The target was the RNA-binding S4 domain-containing protein from Candidatus Kaiserbacteria.

Target sequence: MEFPLRINKYLAETGISTRRGADVLIAKGIVFVNGKKATIGQMVAKTDNVEVRTSKQAAPTEYTYIAYHKPAGELTFGGSEETERDLLMRLEKEYKVTGLTPVGRLEKANAGLILLTNDGRVTRKLFAAEAEFDREYLVTVDKRMFGAVYAQLERGMKIEREKTKPAKVERIDSKTFRFTIQEGKKHQVKRMLAACGYQIMKLVRLRVATVSLGKMKPGQFRVLKGAELTEFLEALSIK

Starting nanobody, numbered sequentially along the chain: QVQLVESGGGLVQPGRSLRLSCAASGYTVRFGELAWYRQAPGKQRELVASIVPYDYTKYADSVKGRFTISRDNGKNTVYLQMNSLKPEDTAVYYCNVDADEYWGQGTQVTVSS

The two are predicted to dock like this:
Amino acid sequence: MEFPLRINKYLAETGISTRRGADVLIAKGIVFVNGKKATIGQMVAKTDNVEVRTSKQAAPTEYTYIAYHKPAGELTFGGSEETERDLLMRLEKEYKVTGLTPVGRLEKANAGLILLTNDGRVTRKLFAAEAEFDREYLVTVDKRMFGAVYAQLERGMKIEREKTKPAKVERIDSKTFRFTIQEGKKHQVKRMLAACGYQIMKLVRLRVATVSLGKMKPGQFRVLKGAELTEFLEALSIK
Amino acid sequence: QVQLVESGGGLVQPGRSLRLSCAASGYTVRFGELAWYRQAPGKQRELVASIVPYDYTKYADSVKGRFTISRDNGKNTVYLQMNSLKPEDTAVYYCNVDADEYWGQGTQVTVSS
Repeated sequence: MEFPLRINKYLAETGISTRRGADVLIAKGIVFVNGKKATIGQMVAKTDNVEVRTSKQAAPTEYTYIAYHKPAGELTFGGSEETERDLLMRLEKEYKVTGLTPVGRLEKANAGLILLTNDGRVTRKLFAAEAEFDREYLVTVDKRMFGAVYAQLERGMKIEREKTKPAKVERIDSKTFRFTIQEGKKHQVKRMLAACGYQIMKLVRLRVATVSLGKMKPGQFRVLKGAELTEFLEALSIK
Repeated sequence: QVQLVESGGGLVQPGRSLRLSCAASGYTVRFGELAWYRQAPGKQRELVASIVPYDYTKYADSVKGRFTISRDNGKNTVYLQMNSLKPEDTAVYYCNVDADEYWGQGTQVTVSS
């Protein structure tokens, strides 16, 4: 890539957008060069810092943090279903913000806590340091659990040649338990249970870091405020 | 319904480059974690690279510095730029929506002299 070049070409060659898509982003005022809003047709030098600030286009410029109870059977806001897209659009309109995106992942079949935010620092911390933060699940399995299996889940086991960290199990009934882990390997809860000979019948994420699902029913959401928000950001070392 | 279509694979000599594409429909790549996996014959499918909102990425140690995952939200497409290819990179490469069992059909990459 030869510099200097037009910013829309830069965004296209770095894979951020098409050239036409880049002009749309620039027109929205969310592309910045060295901290200053980019203009259509602007030239970019090799040493320039080009940034797309989807989370910083909200007016006022305050960040928003939302806990959402994702229903089972729905994609994590990635599907083409009008209902999922409409909910995200309604939330952005209601709170007068842009750039809300889901943080973390849940399988379509699973339910529970998804965080939404326009603060990319949260996404970065939870993605980059995945194993440093608790994730708590309500797990229902296909057959009766026994003490030896609970003990094995707590001690850990090898997955992808690495032993999982010690975990916590709180028994609920013969087939249901709360499971708290600090691992972020793909499908880790499912894989741990499969290694013990169990199939998961229902999985609900109850908590990420300090944020709990609480009493939210599927499809409900709440905005993180006050002490809950402060504790969450402090746990992530975000000022 | 989610569909993921990989393309860009082929036969190349060691040290050469390929760019894989994953076109998504029924899924909005901007909101999700998408990944490239690969599977060599007789081996388990392994994570190669993943990307989340705000373009944060992770890579397998074996490909760091050689491979780059990226996405074009306007084209709803995820890419894998593979540089300095080695025979050990020979595999079928799959695109995946991270938390779900949606996979593409795969594209073959063969690195051989």

All structures and outcomes here came from model predictions, not from experiments.

## Mutant 1: T28→Y and Y54→Q

With T28→Y in CDR1 and Y54→Q in CDR2, predicted affinity fell. In the incumbent (the best design so far), T28 made a backbone hydrogen bond with target G78. Y54 hydrogen-bonded to the target backbone at G99 and N118 and rested against G120 and T123. The mutant could not be placed reliably, and neither change could be blamed alone.

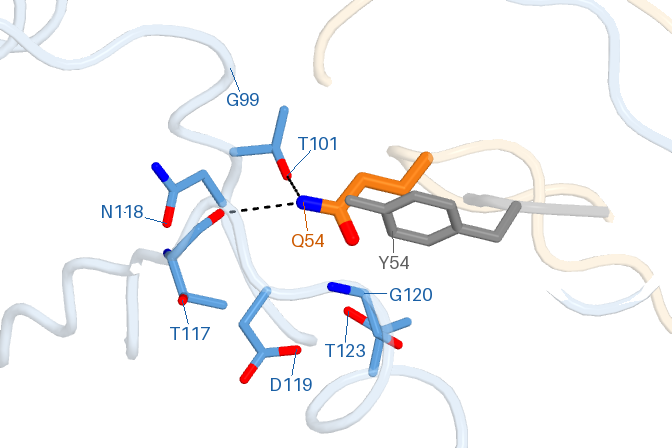
Y54→Q near target G99, N118, G120 and T123, with the old side chain gray, the new one orange and the target blue. In every panel, a dashed line is a polar contact in that particular model; a bond that most other predictions lack is treated as absent in the text.

## Mutant 2: K58→I

K58→I in CDR2 gave a predicted loss. The lysine had lain against target F127, hydrogen-bonded to its backbone and formed a salt bridge with E130. Isoleucine lacks both the reach and the charge, which may be why the mutant's position was uncertain.

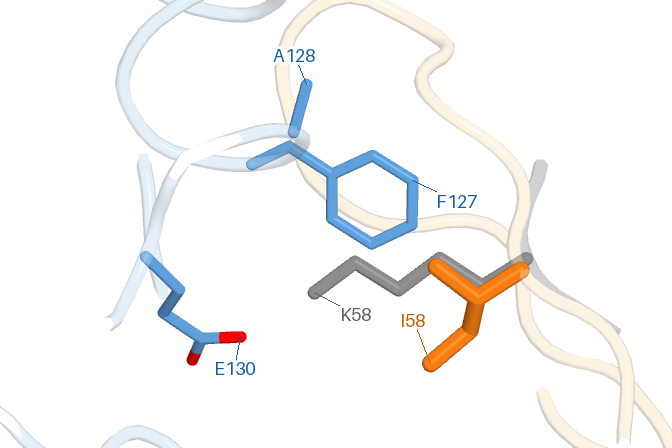
K58→I laid onto the earlier pose, beside target F127, A128 and E130.

## Mutant 3: P53→Y and Y56→F

The modelled interface deteriorated sharply with P53→Y and Y56→F, both in CDR2. P53 had touched target T101, while Y56 had hydrogen-bonded to the G120 backbone and covered helical residues T123, R124 and F127. No dependable pose emerged. Replacing the proline may have reshaped or crowded the loop, but that change was not tested separately.

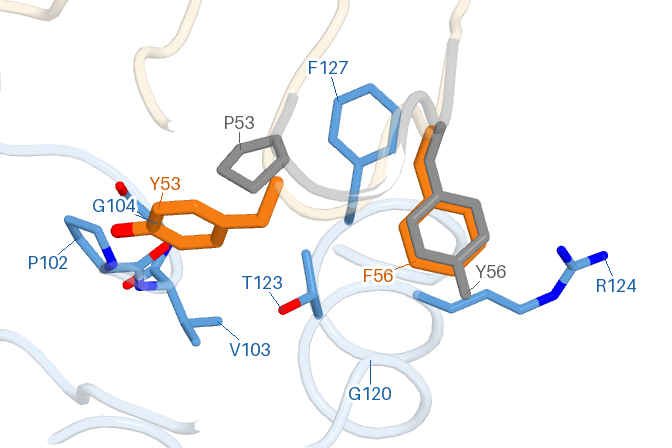
P53→Y and Y56→F laid onto the earlier pose, near target P102, G120, T123 and F127.

## Mutant 4: A99→Y

A99→Y in CDR3 left predicted affinity about level. Alanine had touched only target R105, whereas tyrosine also reached L106, E107, K186 and H187. Binder Y37 gained a hydrogen bond to target K186, and binder D98 stopped packing against R105. The broader contact brought no net benefit, and the starting design remained the incumbent.

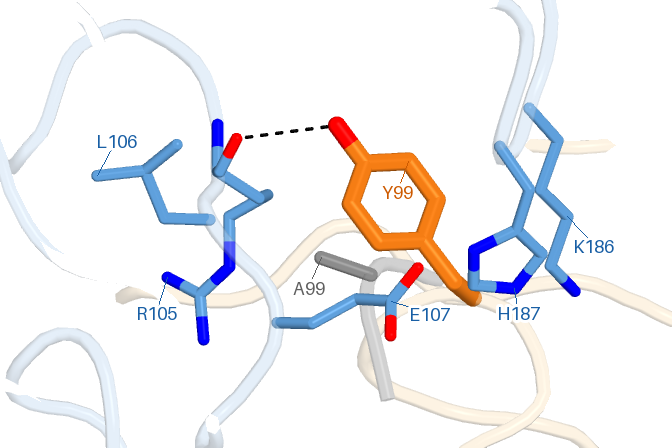
A99→Y among target R105, L106, E107, K186 and H187.

## Mutant 5: F31→M and K58→Q

Predicted affinity decreased when F31→M in CDR1 was paired with K58→Q, and the pose became uncertain. F31 had nestled against the nonpolar target residues F77, L88 and P102. Methionine gave up the flat ring, and glutamine could not keep K58's salt bridge to target E130, so either might have contributed.

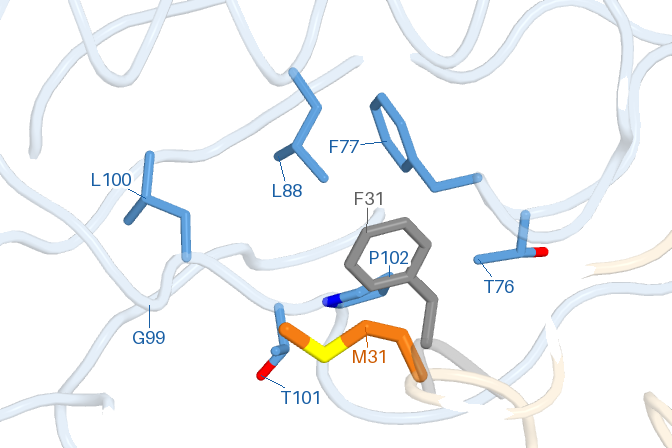
F31→M laid onto the earlier pose, near target F77, L88 and P102.

## Mutant 6: S50→R

S50→R in CDR2 produced a predicted gain. Serine had only grazed target F127, but arginine lay against it and formed a salt bridge with E130. A long side chain with a positive tip seemed to suit this pairing of an aromatic ring and an acid. The mutant became the incumbent.

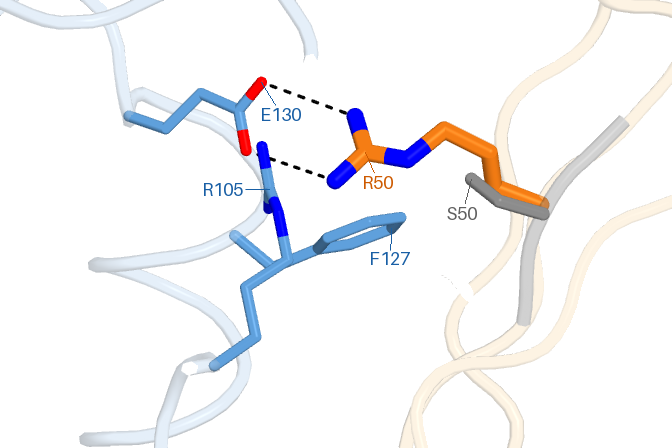
S50→R with target R105, F127 and E130.

## Mutant 7: D100→Y

After D100→Y in CDR3, predicted affinity was essentially unchanged. Aspartate had touched target E107 and hydrogen-bonded to the K108 backbone. Tyrosine instead met L75 and K108 and bonded to the T76 backbone, while binder D98 lost a backbone hydrogen bond to target K186. The exchange apparently balanced out and was not kept.

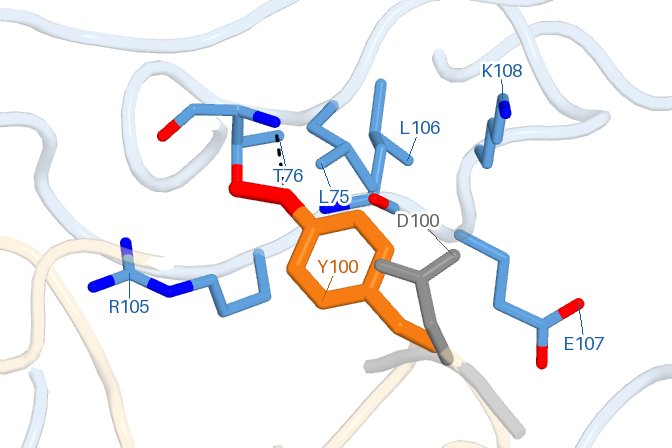
D100→Y near target L75, T76, E107 and K108.

## Mutant 8: Y27→N and Y102→F

Combining Y27→N in CDR1 with Y102→F in CDR3 made the modelled interface deteriorate. Y27 had rested on target G78, but the smaller asparagine merely brushed G78 and E81. F102 touched target L75 just as the tyrosine had. This pointed to position 27 as the likelier cause, though neither change was isolated.

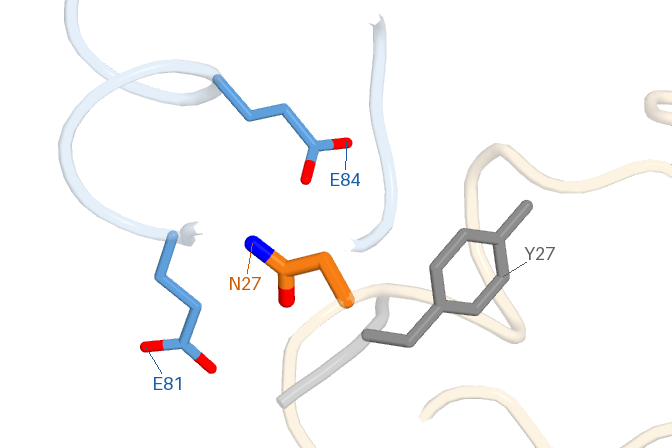
Y27→N near target E81 and E84, with the old binder laid onto the new pose.

## Mutant 9: K58→V

K58→V caused a large predicted loss and left no trustworthy pose. In the incumbent, the lysine lay along target F127 and A128 and hydrogen-bonded to the F127 backbone. Like isoleucine, valine is branched and nonpolar, and it probably could not replace that long reach and polar tip, even with binder R50 available to pair with target E130.

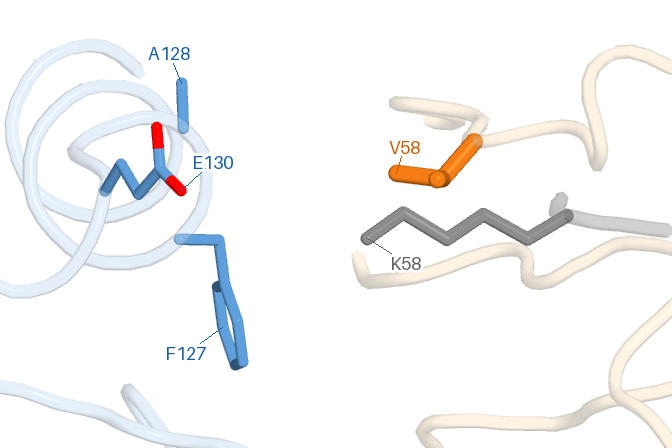
K58→V beside target F127, A128 and E130.

## Mutant 10: T28→N

T28→N made little difference to predicted affinity. Both residues touched target G78 and made the same backbone-to-backbone hydrogen bond with it. A main-chain bond plausibly tolerates a swap between small polar side chains. The incumbent kept T28.

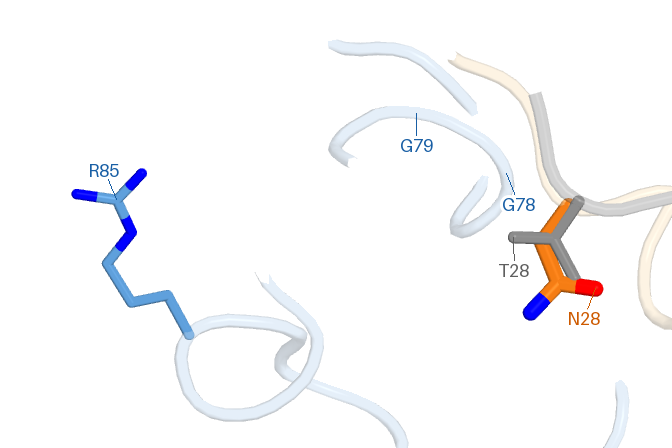
T28→N near target G78, G79 and R85.

## Mutant 11: Y54→F and Y56→I

Predicted affinity rose with Y54→F and Y56→I. F54 gave up the tyrosine's hydrogen bond to the target N118 backbone but packed against N118 and D119 as well as G120 and T123. I56 retained the contacts with target T123, R124 and F127, and binder D98 lost its backbone bond to target K186. Nonpolar packing appeared sufficient along this helix, although the credit could not be divided. Both changes entered the incumbent.

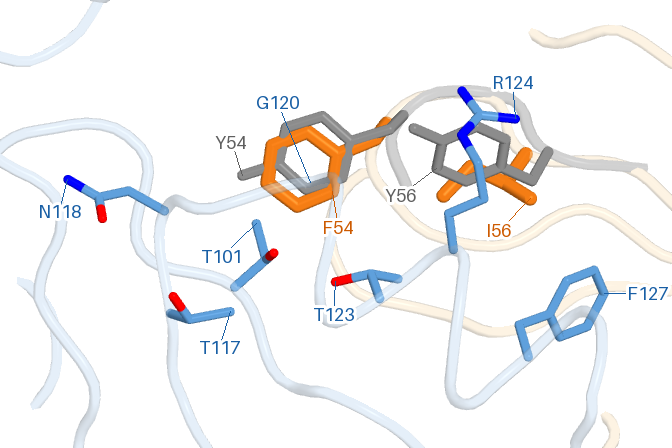
Y54→F and Y56→I against target N118, G120, T123, R124 and F127.

## Mutant 12: F31→D

With F31→D, predicted affinity decreased. The ring had contacted target F77, L88, T101 and P102, of which aspartate reached only L88. A short, charged side chain was probably a poor match for this largely nonpolar patch, and a new hydrogen bond from binder Y102 to target K108 did not compensate.

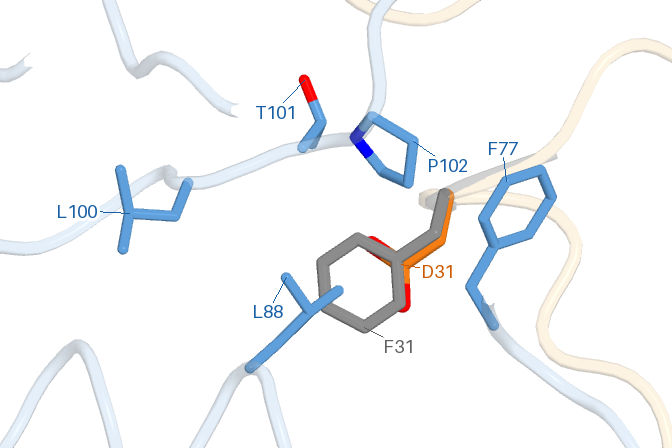
F31→D near target F77, L88, T101 and P102, with the old binder laid onto the new pose.

## Mutant 13: F54→S and N96→W

F54→S together with N96→W in CDR3 sent predicted affinity steeply down, with no reliable placement on the target. F54 had covered target N118, D119, G120 and T123, and N96 had hydrogen-bonded to target K186. Serine offered much less surface and tryptophan added bulk at a polar contact, so either could have been responsible.

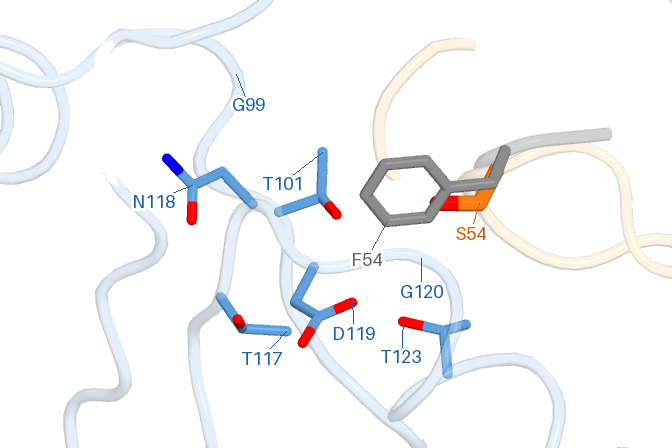
F54→S laid onto the earlier pose, near target N118, D119, G120 and T123.

## Mutant 14: D98→Q

The modelled interface improved greatly with D98→Q in CDR3. Aspartate had formed salt bridges with target R105 and K186. Glutamine lost these, stayed against R105 and made a backbone hydrogen bond to K186. Binder D100 also gained a backbone bond to K186, though it came close to the similarly charged target E107. Binder K58 added a bond to the target A128 backbone, and binder E101 stopped packing against target H187.

The neutral residue may have let this acidic loop settle better, but the contacts did not fully explain so large a gain. This mutant became the incumbent.

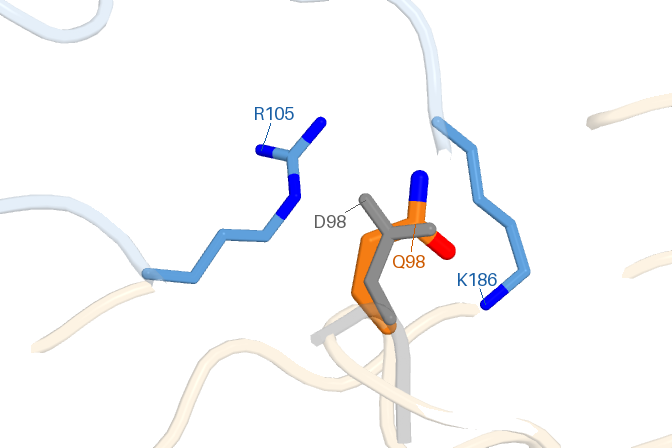
D98→Q beside target R105 and K186.

## Mutant 15: E101→F

A predicted loss followed E101→F in CDR3. Glutamate's hydrogen bond to target H187 gave way to ring packing against K186 and H187. The binder also lost Q98's backbone bond to K186, K58's salt bridge to E130 and T28's packing against G78, suggesting a disturbance that spread beyond the loop.

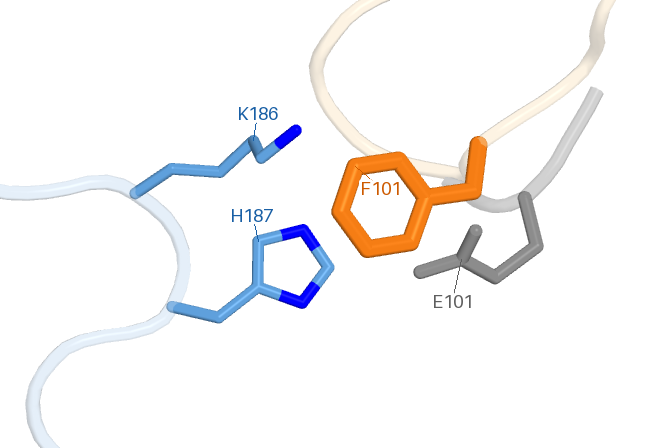
E101→F beside target K186 and H187.

## Mutant 16: A99→M

Predicted affinity fell with A99→M. Methionine kept the contact with target R105 and added E107 and H187. However, binder K58 lost its bonds to target A128 and E130, and binder T28 no longer packed against target G78. Size alone could not explain the result, since tyrosine had been tolerated here in the starting design, but neither larger residue helped.

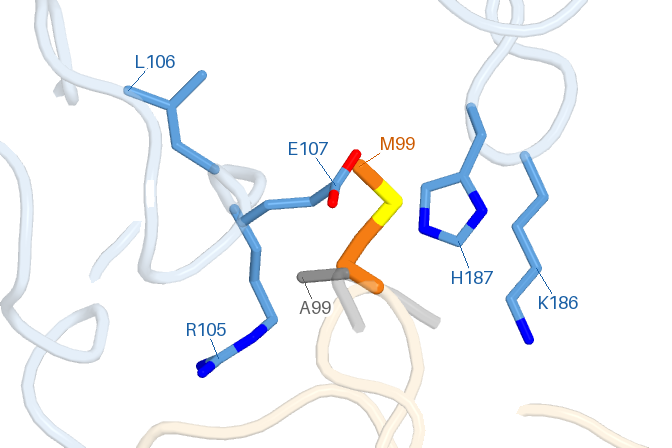
A99→M among target R105, E107, K186 and H187.

## What the target wants from a binder

The best design was mutant 14, carrying S50→R, Y54→F, Y56→I and D98→Q. It was modelled with confidence, and its predicted affinity was far above that of the start.

Final sequence: QVQLVESGGGLVQPGRSLRLSCAASGYTVRFGELAWYRQAPGKQRELVARIVPFDITKYADSVKGRFTISRDNGKNTVYLQMNSLKPEDTAVYYCNVQADEYWGQGTQVTVSS

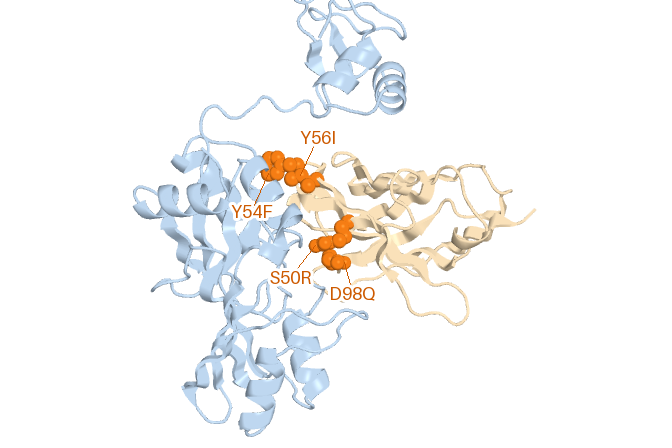
The final complex, with the target pale blue, the binder pale orange and the side chains that differ from the start as orange spheres.

The predictions favored long, positive side chains at binder positions 50 and 58, against target F127 and E130. Beside them, they favored the nonpolar pair F54 and I56 along target N118 to F127. In CDR1, the best design kept F31 on the patch formed by target F77, L88 and P102, and Y27 by G78. Position 28 bonded through its backbone and accepted threonine or asparagine.

In CDR3, the predictions preferred neutral glutamine to aspartate at 98, despite the positive target residues R105 and K186 nearby, and a hydrogen-bonding glutamate to phenylalanine at 101, facing target H187. Alanine sufficed at 99, and tyrosine added nothing at 100.

The changes to avoid were branched nonpolar residues at 58, aspartate at 31, methionine at 99 and phenylalanine at 101. Small polar residues at 27 or 54 and bulky ones at 53 or 96 were also suspect, though tested only alongside other changes.